Mutations in a minibinder against bacterial OsmC

Target, osmotically inducible protein OsmC: MNLTGISTWKGSWKKGNGTLSTQTRILEAVPVSYSSRFEHAPGAIPEELLAAAHAACYNQALANIAGQNQLETTSINTTVNLDLGFDDAGRPEIKSIHFNVEAAIPGASEQQFQTFAEGARVGCAISKIIKLPTTINARLLPG

Starting binder, 72 residues: DQEVYDAYYGRFERAYGGMSTAEAKRALNANSAKIQALYAKGRLSDAERMELRIRQALNTYLFRLAGRLLNQ

The site on OsmC spans a strand surface bearing Asp83, Phe86 and His98, a helix containing Arg37 and Phe38, and loops carrying Trp13 and His40. The binder meets it mainly through helices 2 and 3. No binder here has been made or tested; all structures and outcomes are computed.

Trial 1 combines N59E, L70F and N71V in helix 3. Binder Asn59 hydrogen-bonds to target Asp83, Leu70 rests on target Phe86 and Gly90, and Asn71 contacts target Trp13 and Lys14. Against the starting design, the computed outcome is negative for binding. No reliable bound arrangement emerges. Glu59 may repel Asp83, but the three effects cannot be separated.

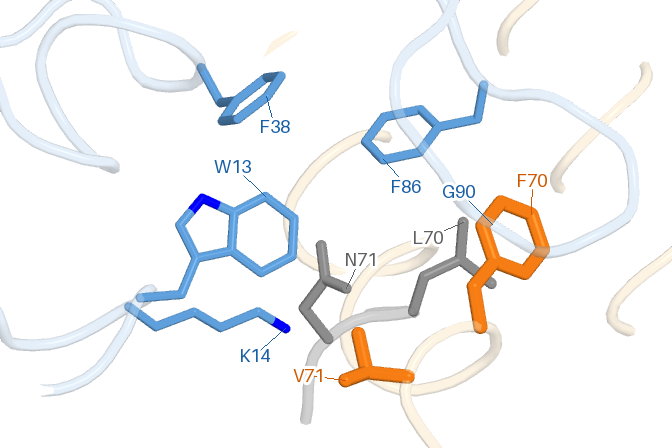
L70F and N71V, with old side chains gray, new ones orange, and target Trp13, Phe86 and Gly90 blue. Here and below, any dashes link polar atoms that lie close in one sampled model; some don't hold up in repeat predictions, and the text doesn't count them.

Trial 2, R64T, replaces a helix 3 arginine that hydrogen-bonds to the target's Arg37 backbone and lies against Phe38 and His40. With threonine installed, the binder is predicted to be inferior. Its placement becomes uncertain, perhaps because threonine is too short to reach that backbone.

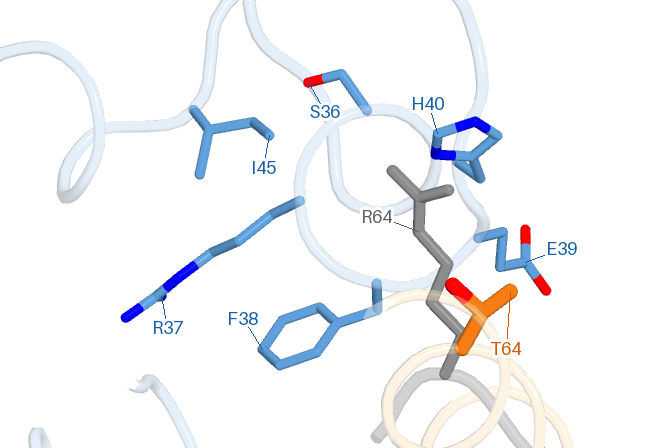
R64T beside target Arg37, Phe38 and His40.

Trial 3 applies N59L to the asparagine bonded to target Asp83. This mutation counts as a predicted loss for binding. The model cannot place the binder confidently; leucine presumably leaves the carboxylate without a hydrogen-bond donor.

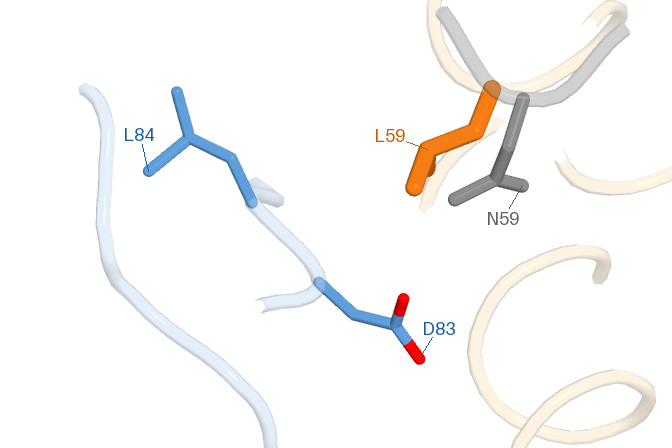
N59L beside target Asp83 and Leu84.

Trial 4, N59Q, lengthens the same partner of target Asp83 by one methylene. Per the model, it probably boosts affinity greatly. Gln59 keeps the hydrogen bond, and binder Arg64 gains one to the target's Ser36 backbone. The longer amide may let helix 3 sit more comfortably while still satisfying Asp83. N59Q is carried forward.

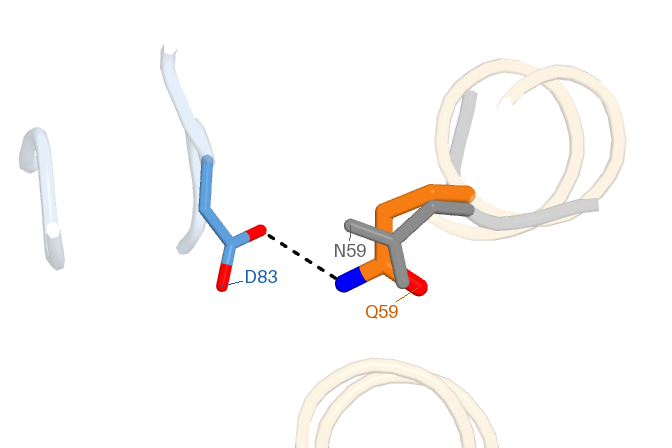
N59Q beside target Asp83.

Trial 5, N71Y, alters a residue late in helix 3 that touches target Trp13 and bonds through its own backbone to target Lys14. The predicted binding verdict is favorable. Tyr71 retains those contacts, adds packing against target Phe38 and Phe86, and hydrogen-bonds to the Gly90 backbone. Its ring likely fills an aromatic cluster that asparagine cannot span. N71Y is kept.

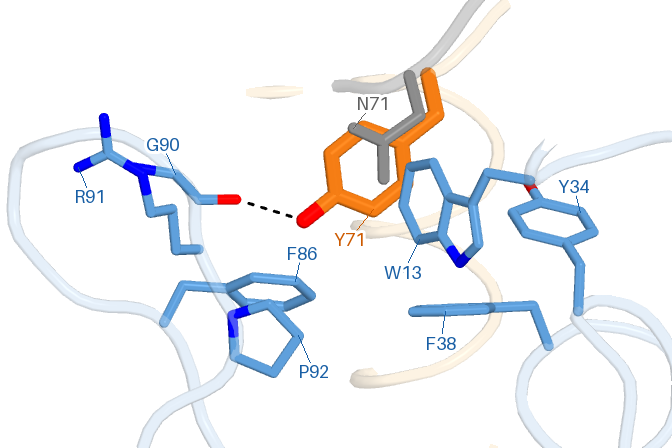
N71Y among target Trp13, Phe38, Phe86 and Gly90.

Trial 6, G42P, changes a loop glycine that now only grazes target Asn137. Against the best design so far, the computed outcome is flat. Proline grazes Asn137 too, leaving the interface much as it was, and is not adopted here.

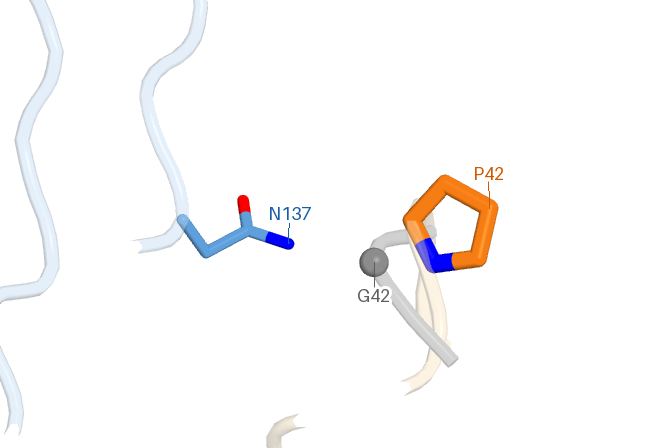
G42P near target Asn137.

Trial 7 combines K25R and S32R in helix 2 with G42P. Binder Lys25 has no persistent contact, Ser32 hydrogen-bonds to target Asp83, and Gly42 skims target Asn137. With these installed, the binder is expected to be superior. Arg25 bonds to the target's Asp87 backbone, while Arg32 lies against target Asp83 and Lys95 and forms a salt bridge with the former. Pro42 stays marginal. Among other shifts, the binder's Lys41 backbone bonds to Asn137, and its Phe63 leaves target Pro92. Since G42P alone is neutral, the arginines plausibly contribute, though neither is isolated here. All three mutations are carried forward.

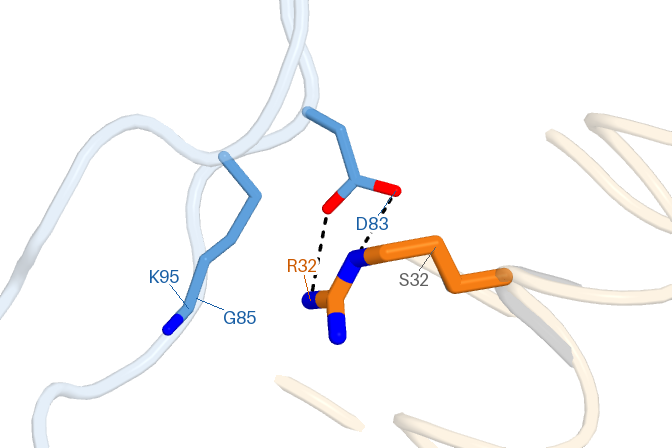
S32R beside target Asp83 and Lys95.

Trial 8, R32W, replaces the arginine contacting target Asp83 and Lys95. It rates as a large predicted loss for binding. Trp32 leans on target Asp83 and Ser96 but cannot form a salt bridge, suggesting that bulk is no substitute for charge.

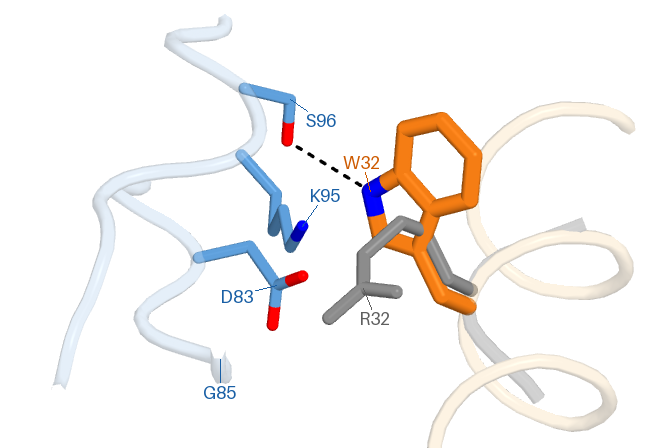
R32W beside target Asp83, Lys95 and Ser96.

Trial 9 combines Y39R, R64N and L70Q. Binder Tyr39, in helix 2, rests on target His98; Arg64 engages the target's Ser36 and Arg37 backbones, Phe38 and His40; and Leu70 covers target Phe86 and Gly90. Per the model, the set probably lowers affinity sharply. Arg39 keeps His98 and adds target Asn81, Asn64 loses the backbone bonds, and Gln70 bonds to the Gly90 backbone but leaves Phe86. Hydrogen bonds to target Ser96 and Asn137 also disappear. Lost reach and lost hydrophobic cover may both matter, but no single mutation can be blamed.

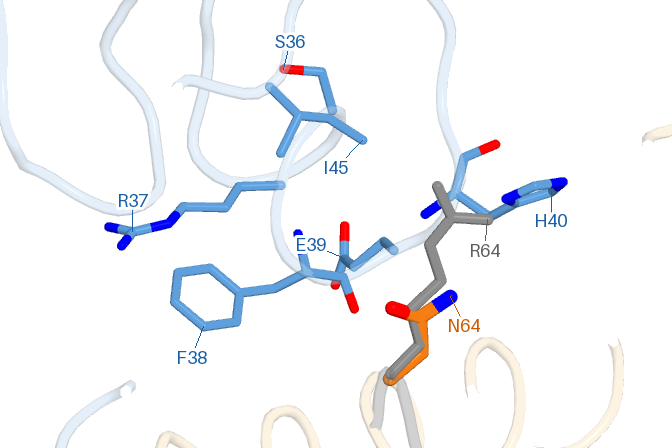
R64N beside target Ser36, Arg37, Phe38 and Glu39.

Trial 10, Y71F, removes the hydroxyl from the tyrosine that sits among target Trp13, Phe38 and Phe86 and bonds to Gly90. The modelled binding verdict is neutral. Phe71 loses only the Gly90 bond, implying that the ring supplies most of the benefit. Tyr71 stays.

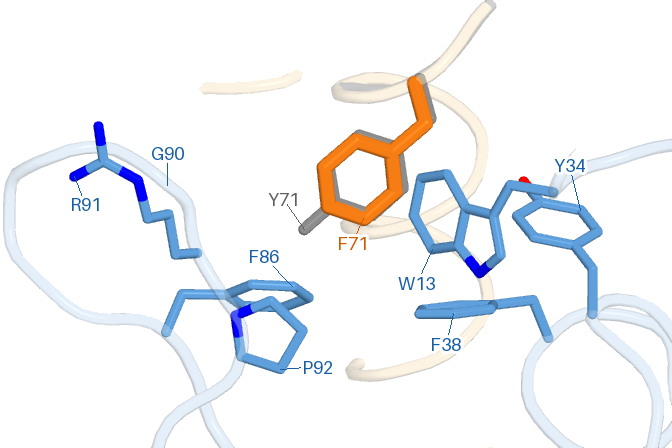
Y71F among target Trp13, Phe38, Phe86 and Gly90.

Trial 11, F63L, changes a helix 3 ring spanning target Arg37, Phe38 and Leu84 through Phe86. Against the best design so far, the computed effect on binding is negative. Leu63 holds the strand residues but loses the helix pair, and binder Arg64 loses its bond to target Ser36. Leucine seems too small to bridge both surfaces.

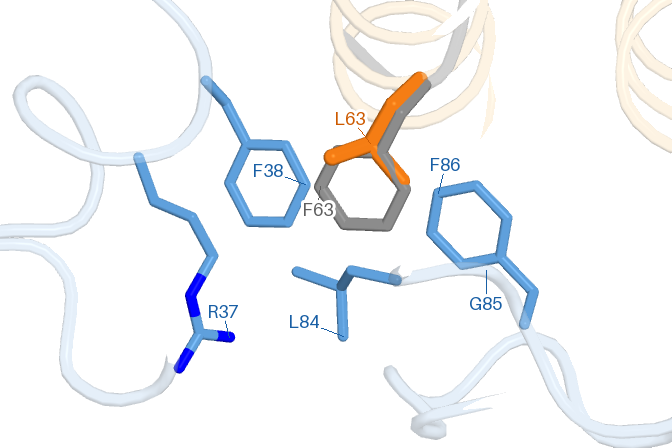
F63L among target Arg37, Phe38, Leu84 and Phe86.

Trial 12, R32E, reverses the charge of the residue paired with target Asp83. With glutamate installed, the binder is predicted to be far inferior. No dependable complex results, consistent with repulsion between neighboring carboxylates.

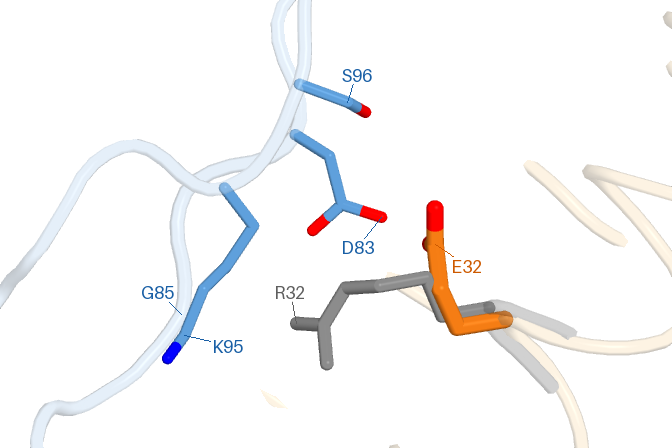
R32E laid onto the earlier design's pose, beside target Asp83 and Lys95.

Trial 13, R32Y, again replaces the arginine against target Asp83 and Lys95. It comes out as a predicted loss for binding. Tyr32 touches both and hydrogen-bonds to target Ser96. That bond may explain why it fares less badly than tryptophan, yet apparently does not make up for the salt bridge.

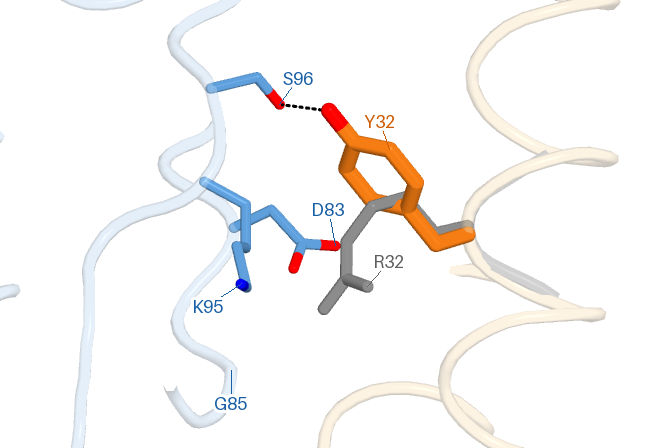
R32Y beside target Asp83, Lys95 and Ser96.

Trial 14, D6M, changes a helix 1 aspartate that scarcely reaches target His40. Per the model, affinity is probably unaltered. Met6 makes no lasting contact, which suggests a peripheral position. Binder Arg43 comes near the like-charged target Arg139 without evident net cost. Asp6 stays.

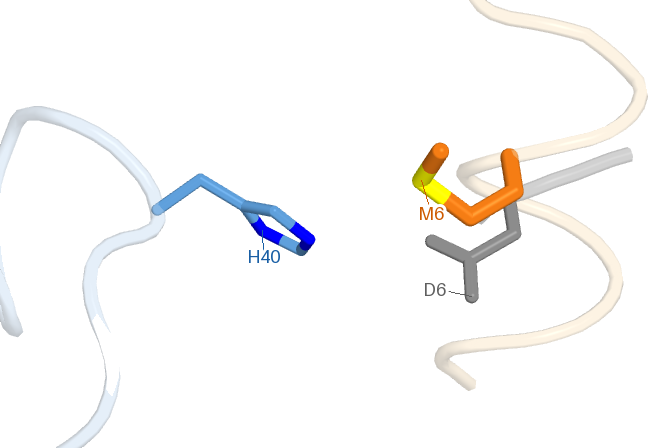
D6M near target His40.

Trial 15, R64W, replaces the arginine that bonds to the target's Ser36 and Arg37 backbones and lies on Phe38 and His40. The predicted binding verdict is unfavorable. Trp64 keeps all but the Ser36 bond, while binder Phe63 loses Arg37 and binder Arg68 loses its bond to the Phe38 backbone. The rigid indole may disturb neighbors that a long, flexible arginine accommodates.

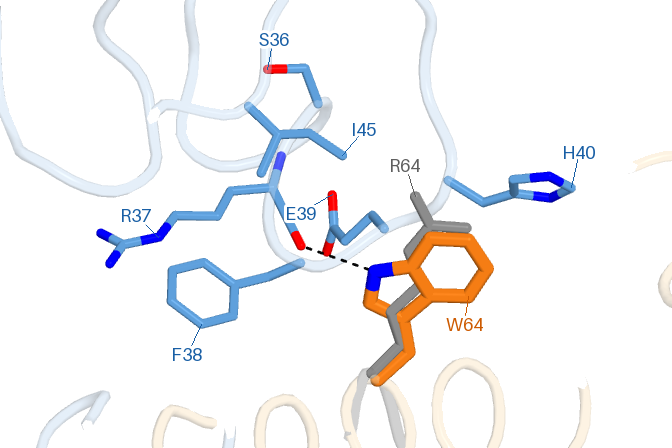
R64W beside target Ser36, Arg37, Phe38 and His40.

Trial 16, Y9T, alters a helix 1 tyrosine that touches target His40 in the starting design but now has no stable contact. Against the best design so far, computed binding is flat, and Tyr9 stays. Thr9 has no stable contact either. Binder Arg64 loses its bond to target Ser36, so that bond alone probably does not explain the earlier outcomes.

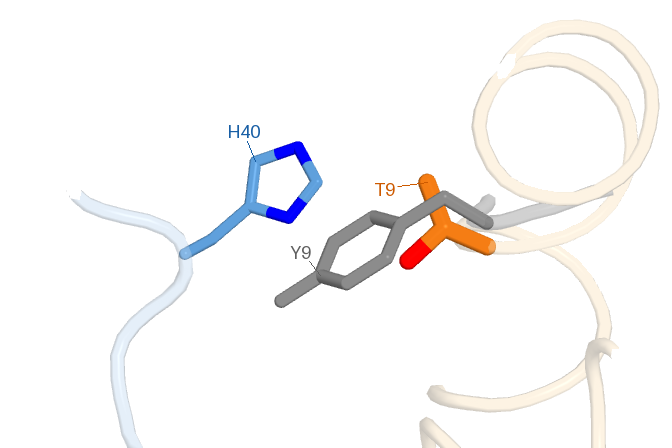
Y9T near target His40.

Trial 17 combines Y39N, R68F and Q72E. Binder Tyr39 rests on target His98, Arg68 in helix 3 bonds to the target's Phe38 backbone and touches Glu39, and the terminal Gln72 brushes target Lys14. With these installed, the binder is expected to be far inferior. Asn39 still meets His98, Phe68 only skims target Tyr34 and Glu39, and Glu72 has no lasting contact. Bonds to target Ser96 and Ser36 vanish, and binder Tyr71 leaves target Phe86. Losing the Arg68 hydrogen bond is one plausible cause, but it is not isolated.

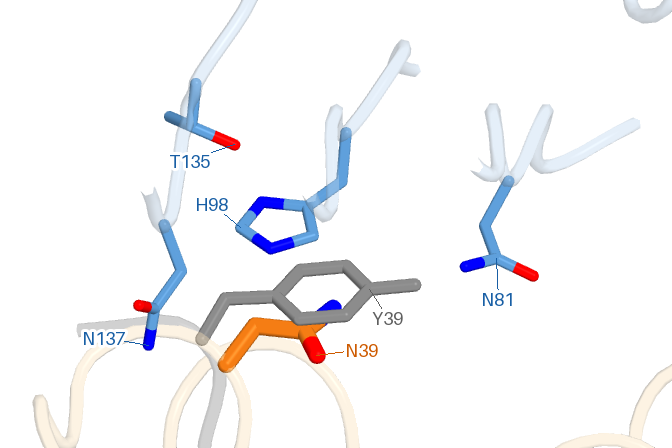
Y39N near target Asn81, His98 and Asn137.

The best design overall carries K25R, S32R, G42P, N59Q and N71Y. It is predicted to bind far better than the start, with a confidently modelled interface.

Final binder: DQEVYDAYYGRFERAYGGMSTAEARRALNANRAKIQALYAKPRLSDAERMELRIRQALQTYLFRLAGRLLYQ

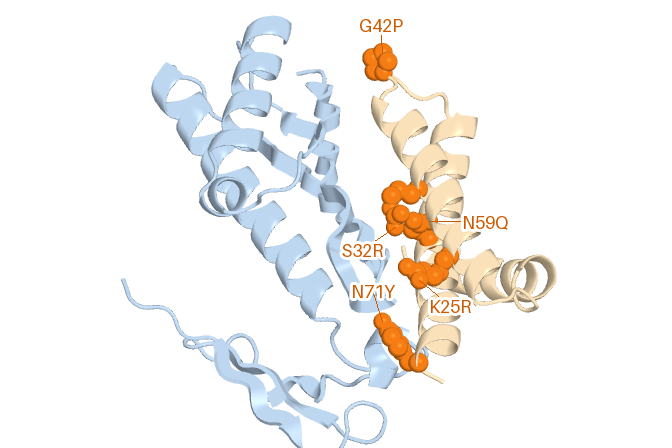
The final complex, with the target pale blue, the binder pale orange and side chains that differ from the start as orange spheres.

The predictions favor a binder that meets target Asp83 with a long, neutral amide at position 59 and a positive arginine at 32. They favor aromatic rings against the target's hydrophobic patch: phenylalanine at 63 to bridge helix and strand, and tyrosine or phenylalanine at 71 among Trp13, Phe38 and Phe86. Position 64 does best with arginine, which reaches the backbone of the target helix. Binder Arg25, Tyr39, Arg68 and Leu70 also make contacts, though their individual worth is unresolved, while the single mutations at 6, 9 and 42 make little difference. The changes to avoid, on these predictions, are an acidic or aromatic residue at 32, leucine at 59 or 63, and a short or bulky, rigid side chain at 64.